Student: A tryptophan sits on a helix of our target, an ABM domain-containing protein. How does the starting antibody Fv meet it?

Target: MSRVVVRYRVRPECAEENLRLVRAVFAELAEIRPDGFAYQSAVLDDGVTFVHQVDGDSTVLRELPAFQRFAWTVGERCEDPPVQSAAHVVGAYDGRTS

Starting design: VH: EVQLVESGGGLVQPGKSLKLSCEASGFTLSDYFMHWVRQAPGRGLESVAYIIALLNIIKYADAVKGRFTVSRDNAKNLLFLQMNILKSEDTAMYYCARGLFSKAYWGQGTMVTVSS VL: DIQMTQSPSSLPASLGDRVTINCQASQDIENYLNWYQQKPGKAPKLLIYYADKLKDGVPSRFSGSGSGRDSSFTISSLESEDIGSYYCQQVLTPRVTFGPGTKLEIK

The two are predicted to dock like this:
């Protein structure tokens, strides 16, 4: 099982715009409810470092207008370019769900 | 210092091919939205192709689809535009451009003339 | 593709004039609109992005406004170096499109 992890830091003056663009992606996902992948985004406590994780088939995600708008411009909001890494799950535990 | 330098333009007969190069310095090509934009003499600007390296997406304008191919050499920080089956309407200045907003940057262009 | 139009196509003006160029999109593009200046024989130069944000190093006499389908670009007091062509550009989608251009001339 493969996972893609993307990590980047935006300039402070771009943090609000980046968050707005990311939230727009999740708003579209909530409307369309596509199958075949899991996706989450978090911002760290510094308010400027974002970590995105995608598991599964991201074809539908990559074609969403909101995702394209977020993704093709993200490099312009960053001091250093986003780093994308392939990752493999080495363990998981979730005591919060039934 | 950011620079984009296009090369490979020239005079060519219809039906023939040319390969344009764009050499980037001061930044890594694969970190940015990149595009090729052309301008026929005395005319406006027309997007030819774009590449979203983060998503591994390359797309083309309808007028050039099937005839033009974008490729890159990341180790050498080069972006290419292979232009096949050239037509007179492909005559234009061809620009290599980075980004769309605060970090947008354009090369000076390379002229392609398709004429018998 | 999103079609862009501009008016006027040619704009003669005098030094010191306030100049306004209009741009219209075939659909709602929000504030995803840029303005470029191009001088003869030179590459296009980005002046305004996100409809109203000035790119670094661009003089404050340049401004932009608008959203949705209609946008405008203004030079508050025309200077001789402002001669050239001006293009709006939609950037809502990665297949960007440009307006046909406005040629600004000193009369």
């Amino acid at each position: 099982m493969s996972r893609v992890v993307v990590r980047y830091r935006v300039r402070p003056e771009c943090a609000e715009e980046n968050l707005r663009l990311v939230r727009a992606v999740f708003a579209e996902l909530a409307e369309i409810r596509p199958d075949g992948f899991a996706y989450q985004s978090a911002v760290l406590d510094d308010g400027v470092t974002f970590v995105h994780q995608v598991d599964g088939d991201s074809t539908v995600l990559r074609e969403l207008p909101a995702f394209q708008r977020f993704a093709w411009t993200v490099g312009e909001r960053c001091e250093d370019p986003p780093v994308q890494s392939a990752a493999h799950v080495v363990g998981a535990y979730d005591g919060r769900t039934s | 210092e950011v620079q984009l330098v296009e090369s490979g333009g020239g005079l060519v007969q219809p039906g023939k091919s040319l390969k344009l190069s764009c050499e980037a310095s001061g930044f890594t090509l694969s970190d940015y939205f990149m595009h090729w934009v052309r301008q026929a003499p005395g005319r406006g600007l027309e997007s030819v192709a774009y590449i979203i390296a983060l998503l591994n997406i390359i797309k083309y304008a309808d007028a050039v689809k099937g005839r033009f191919t974008v490729s890159r050499d990341n180790a050498k920080n080069l972006l290419f535009l292979q232009m096949n089956i050239l037509k007179s309407e492909d005559t234009a200045m061809y620009y290599c451009a980075r980004g769309l907003f605060s970090k947008a940057y354009w090369g000076q262009g390379t002229m392609v003339t398709v004429s018998s | 593709d999103i079609q862009m139009t501009q008016s006027p196509s040619s704009l003669p003006a005098s030094l010191g004039d306030r100049v306004t160029i209009n741009c219209q999109a075939s659909q709602d593009i929000e504030n995803y609109l840029n303005w470029y200046q191009q001088k003869p024989g030179k590459a296009p130069k980005l002046l305004i992005y996100y409809a109203d944000k000035l790119k670094d190093g661009v003089p404050s006499r340049f401004s932009g406004s608008g959203s949705g389908r209609d946008s405008s670009f203004t030079i508050s007091s025309l200077e001789s170096e402002d001669i050239g062509s001006y293009y709006c550009q939609q950037v809502l989608t990665p297949r960007v499109t440009f307006g046909p251009g406005t040629k600004l001339e000193i009369k």

Tutor: That is Trp72, touched by HC Phe33, HC Ile52, HC Leu100 and LC Pro94. HC and LC mark the binder's heavy and light chains, each numbered sequentially; unmarked residues are the target's. All structures and binding outcomes here are computed predictions, not measurements. Each design builds on the best so far, the working design.

Student: True or false: HC leucine 55 to valine, serine 102 to alanine and lysine 103 to arginine would cost some binding.

Tutor: True, predicted binding drops. The shorter HC Val55 loses Ala71. In CDR-H3, HC 102 and 103 give up their backbone hydrogen bonds to Glu76, and HC 103 also loses its bond to the Cys78 backbone. Any of these losses could contribute.

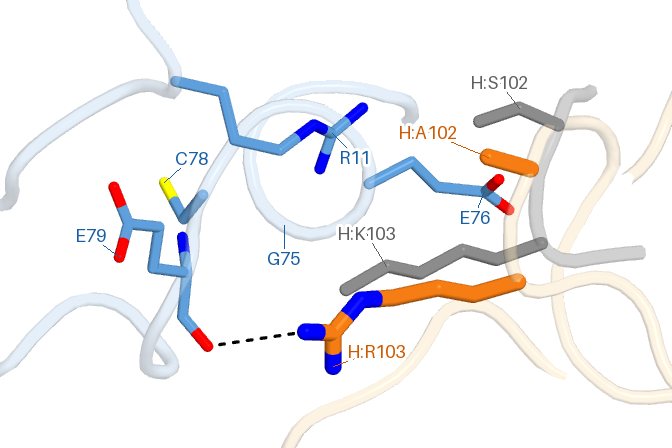
HC serine 102 to alanine and lysine 103 to arginine, old side chains gray and new orange, with target Arg11, Glu76 and Cys78 in blue. Here and below, any dashes link polar atoms that lie close in one sampled model; the text goes by what most predictions agree on, which may be fewer bonds.

Student: Could HC isoleucine 52 to valine, leucine 54 to phenylalanine and leucine 55 to serine weaken the interaction?

Tutor: Yes, they are predicted to. No reliable pose emerges, but shrinking HC Ile52 and HC Leu55 plausibly sacrifices their hydrophobic contacts with Trp72, Phe67 and Ala71.

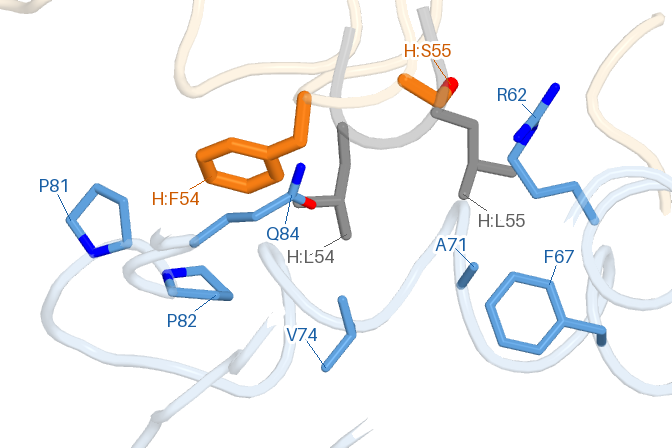
HC leucine 54 to phenylalanine and leucine 55 to serine, with Phe67 and Ala71.

Student: What happens to affinity with HC phenylalanine 101 to histidine?

Tutor: Predicted affinity holds steady. Histidine still lies against Glu76 but loses Thr73 and the backbone hydrogen bond. New contacts, including a salt bridge from LC Glu30 to Arg69, may compensate.

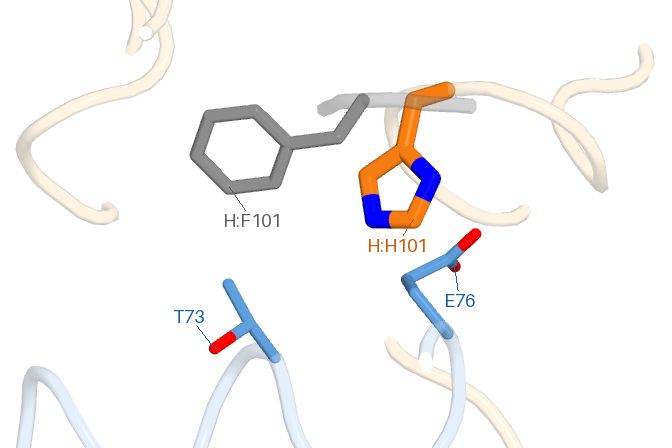
HC phenylalanine 101 to histidine, with Thr73 and Glu76.

Student: Does the design with HC phenylalanine 101 to arginine hold on more tightly?

Tutor: Seemingly not; its modelled grip loosens sharply, leaving no dependable pose. Although Glu76 offers an opposite charge, a long, flexible side chain may be a poor substitute for a ring against Thr73.

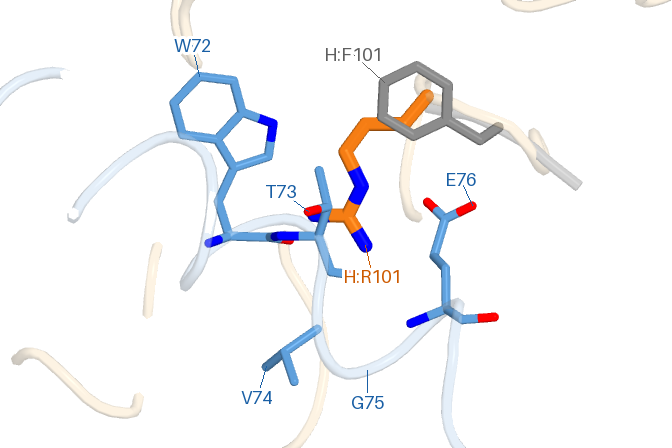
HC phenylalanine 101 to arginine, overlaid on the earlier pose beside Thr73 and Glu76.

Student: True or false: LC tyrosine 50 to phenylalanine, leucine 92 to phenylalanine and proline 94 to tyrosine would cost binding.

Tutor: False; predicted binding is retained. Without its hydroxyl, LC 50 loses a hydrogen bond to Glu17, while LC Phe92 adds a backbone bond to Arg69, perhaps an even trade. LC Tyr94 still meets Trp72.

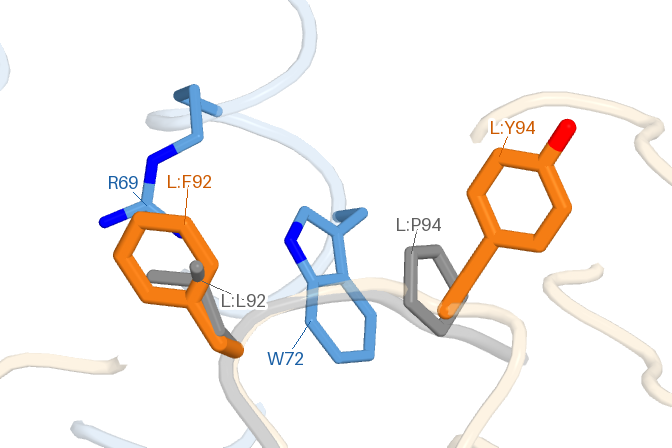
LC leucine 92 to phenylalanine and proline 94 to tyrosine, overlaid in the new pose with Arg69 and Trp72.

Student: Could HC leucine 100 to lysine, HC alanine 104 to tryptophan and LC tyrosine 50 to alanine weaken the interaction?

Tutor: Yes, severely, in the prediction, and the pose becomes uncertain. Charge beside Trp72, bulk near Glu76 and removal of the hydroxyl that bonds to Glu17 are all possible causes.

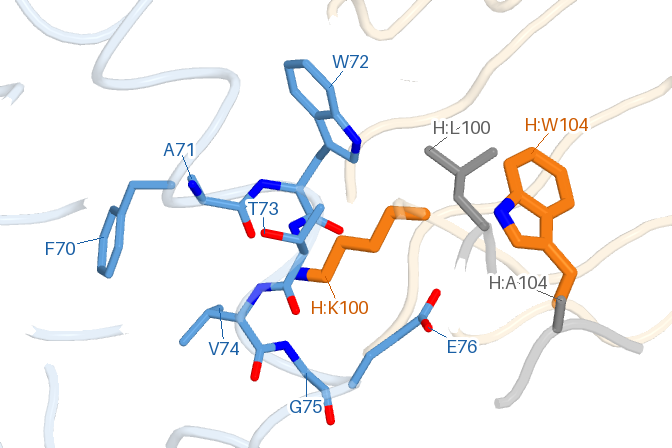
HC leucine 100 to lysine and alanine 104 to tryptophan, overlaid on the earlier pose beside Trp72 and Glu76.

Student: What happens to affinity with LC proline 94 to histidine?

Tutor: Computed affinity stays level. Histidine takes over proline's contact with Trp72, and LC Val96 joins in. We still work from the starting design.

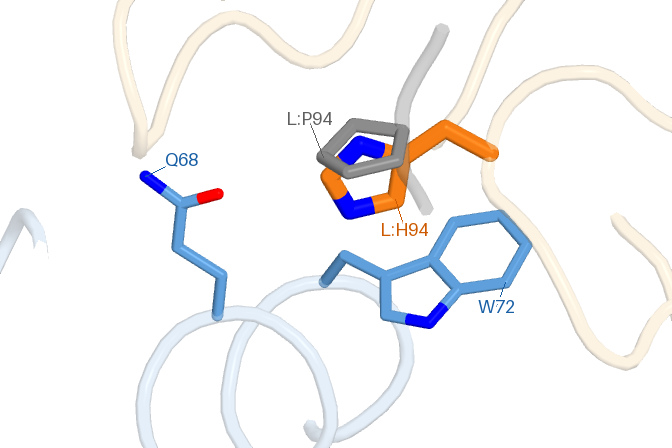
LC proline 94 to histidine, with Gln68 and Trp72.

Student: Does HC phenylalanine 101 to proline give a tighter hold?

Tutor: Seemingly yes; predicted binding improves, making this the working design. Proline keeps Thr73 and trades Glu76 for Trp72, possibly by stiffening the loop. LC Val91 also reaches Trp72, and HC Lys59 forms a salt bridge with Glu63. The gains apparently outweigh HC Ile52 leaving Trp72 and the lost backbone bonds to Glu76.

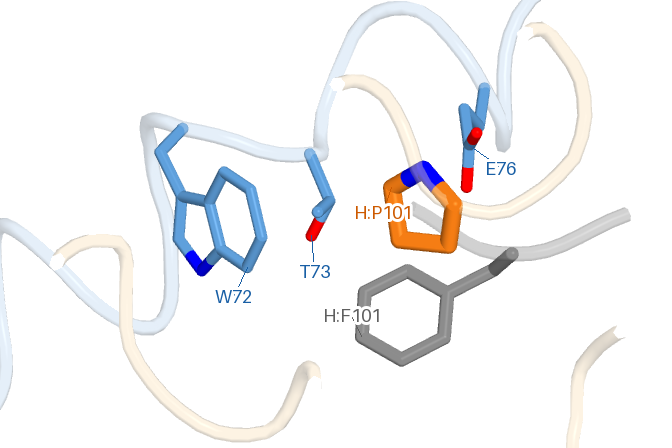
HC phenylalanine 101 to proline, with Trp72, Thr73 and Glu76.

Student: True or false: HC leucine 54 to tyrosine would cost binding.

Tutor: False; modelled binding is about the same, so the edit is not kept. Leucine only grazes Gln84, and tyrosine merely brushes Ala71, Val74 and Gln84.

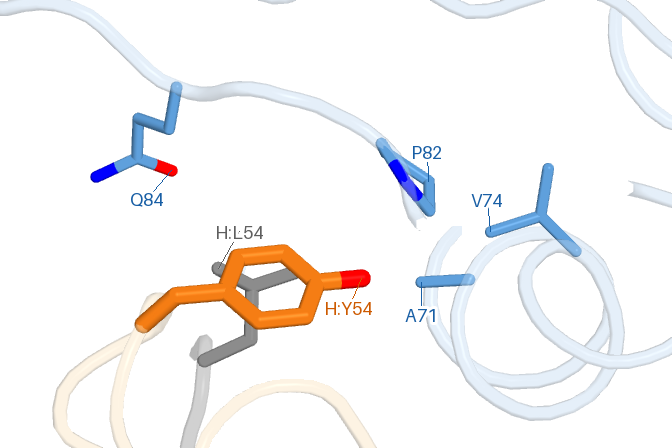
HC leucine 54 to tyrosine, with Ala71, Val74 and Gln84.

Student: Could that same edit, joined by HC leucine 100 to proline and LC leucine 92 to phenylalanine, weaken the interaction?

Tutor: Unlikely; they are expected to strengthen it, and all three enter the working design. HC Tyr54 now hydrogen-bonds to the backbone of Ala71 and Trp72. HC Pro100 rests against Thr73 and Glu76, whereas leucine only skims Trp72, and LC Phe92 adds a backbone bond to Arg69. No single edit can claim the gain.

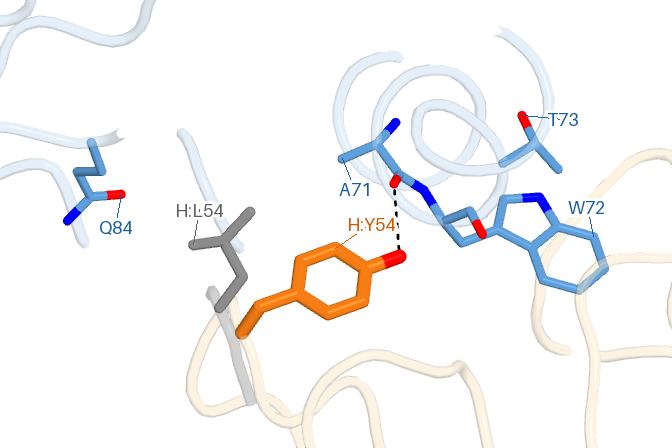
HC leucine 54 to tyrosine, with Ala71, Trp72 and Thr73.

Student: What happens to affinity with HC proline 101 to histidine?

Tutor: Predicted affinity falls. Histidine contacts Glu76 instead of Trp72, and hydrogen bonds vanish between HC Tyr50 and Gln68 and between LC Tyr50 and Glu76. Proline may seat the surrounding loops better.

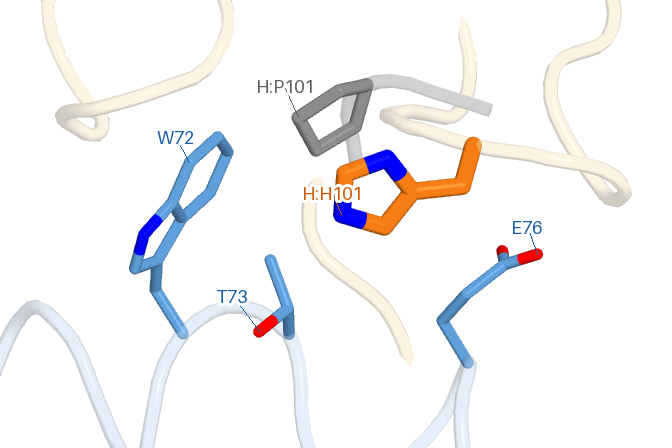
HC proline 101 to histidine, with Trp72, Thr73 and Glu76.

Student: Does the design with LC tyrosine 32 to isoleucine hold on more tightly?

Tutor: Seemingly not; its computed grip is far looser. Isoleucine cannot replace tyrosine's hydrogen bonds to Glu17 and Arg20 and finds no lasting contact. HC Pro100 and HC Pro101 also lose Thr73, suggesting that the tyrosine steadies this pose.

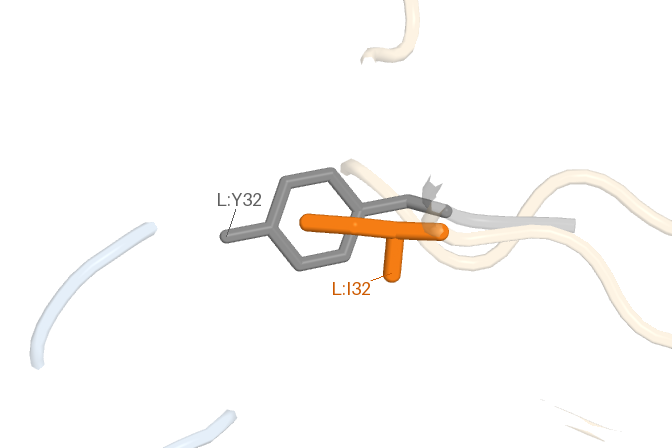
LC tyrosine 32 to isoleucine, overlaid in the new pose with no target residues drawn.

Student: True or false: returning HC tyrosine 54 to leucine would cost binding.

Tutor: False; predicted binding is retained without the bonds to Ala71 and Trp72. The earlier gain therefore probably owes more to HC Pro100, LC Phe92 or both. The working design keeps tyrosine.

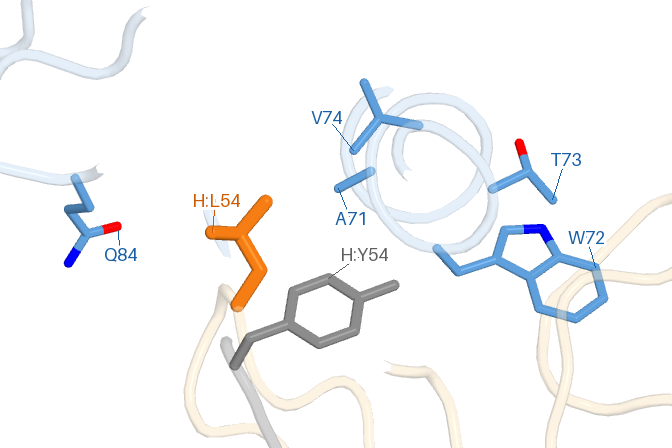
HC tyrosine 54 to leucine, with Ala71, Trp72 and Gln84.

Student: Could HC phenylalanine 33 to asparagine weaken the interaction?

Tutor: Unlikely; it is predicted to strengthen it, and this becomes the working design. Asparagine still touches Trp72 and adds a hydrogen bond to its backbone, which a phenyl ring cannot make. The pose shifts, perhaps because the smaller side chain leaves room: HC His35 reaches Trp72, HC Tyr32 meets Pro81 and HC Ile52 meets Ala71, though other contacts with Ala71 and Thr73 go.

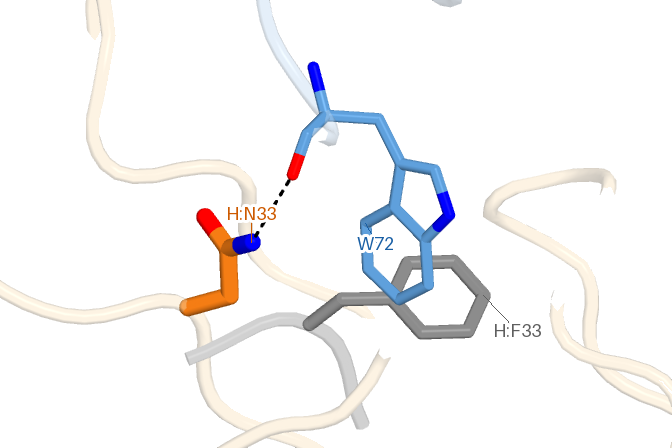
HC phenylalanine 33 to asparagine, with Trp72.

Student: What happens to affinity on returning HC proline 101 to phenylalanine?

Tutor: Modelled affinity holds steady. Phenylalanine keeps Trp72 and Glu76 and adds Thr73. Proline stays, but its advantage seems to depend on context, since either ring now reaches Trp72.

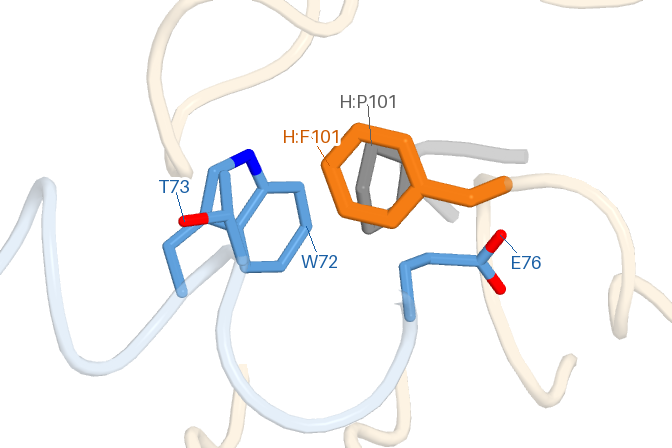
HC proline 101 to phenylalanine, with Trp72, Thr73 and Glu76.

Student: Does HC tyrosine 54 to phenylalanine tighten the hold?

Tutor: Seemingly not; the predicted grip is similar, and tyrosine stays. In the shifted pose it occupies a hydrophobic pocket lined by Val6, Tyr8, Phe67, Phe70, Ala71 and Val74, and hydrogen-bonds to the target's His52. Phenylalanine fills the same pocket without that bond, so the hydroxyl looks dispensable.

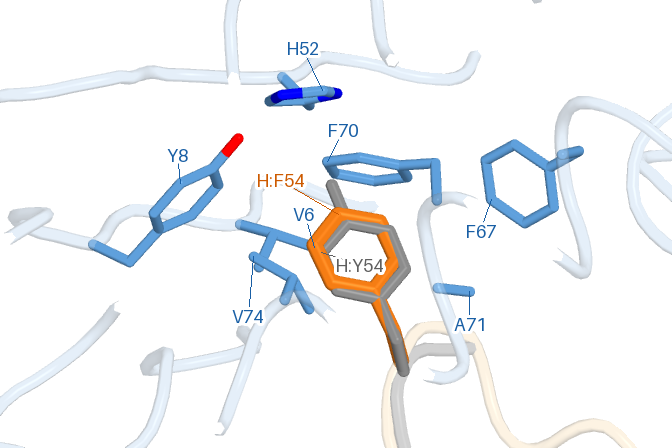
HC tyrosine 54 to phenylalanine, with Val6, Tyr8, His52 and Phe70.

Student: True or false: HC asparagine 33 to leucine, HC isoleucine 52 to leucine and LC proline 94 to leucine would cost binding.

Tutor: True, and the predicted loss is large. HC Leu33 keeps neither asparagine's hydrogen bond nor its packing with Trp72; HC His35 also leaves Trp72, and HC Tyr54 loses Tyr8. The other two leucines retain their contacts, which points to HC 33 without isolating it.

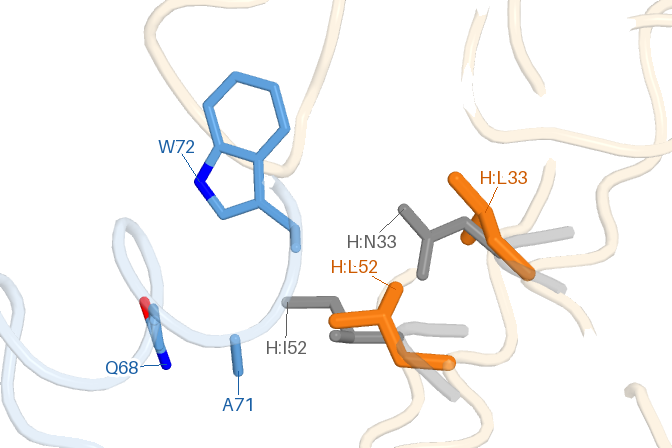
HC asparagine 33 to leucine and isoleucine 52 to leucine, with Gln68, Ala71 and Trp72.

Student: Which design comes out best overall?

Tutor: The one carrying HC Asn33, HC Tyr54, HC Pro100, HC Pro101 and LC Phe92. It is predicted to bind far better than the start, with a confidently modelled interface.

Final design: VH: EVQLVESGGGLVQPGKSLKLSCEASGFTLSDYNMHWVRQAPGRGLESVAYIIAYLNIIKYADAVKGRFTVSRDNAKNLLFLQMNILKSEDTAMYYCARGPPSKAYWGQGTMVTVSS VL: DIQMTQSPSSLPASLGDRVTINCQASQDIENYLNWYQQKPGKAPKLLIYYADKLKDGVPSRFSGSGSGRDSSFTISSLESEDIGSYYCQQVFTPRVTFGPGTKLEIK

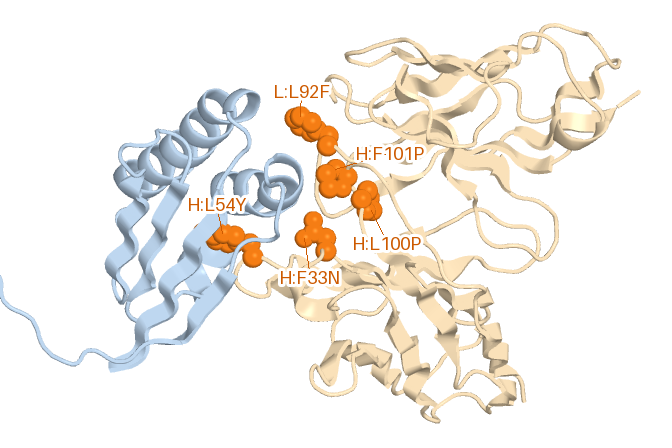
The final complex, target pale blue and binder pale orange, with side chains that differ from the start as orange spheres.

Student: So what does this target want from a binder?

Tutor: The predictions favor surrounding Trp72 with compact side chains, including HC Ile52, HC Pro100, HC Pro101, LC Pro94 and LC Val96, while a small polar residue, HC Asn33, bonds to its backbone. In the final pose, either tyrosine or phenylalanine at HC 54 suits the hydrophobic pocket, and aliphatic HC Leu55 and HC Ile57 cover Phe67. Polar partners complete the site: HC Lys59 for Glu63, HC Tyr50 for Gln68 and HC Ser102 for Glu76.

They argue against arginine at HC 101, histidine in place of proline there, and isoleucine at LC 32, at least before the pose shifts. Shrinking HC 55, putting charge at HC 100 or bulk at HC 104, and placing leucine at HC 33 also look risky, though those warnings come only from combined edits.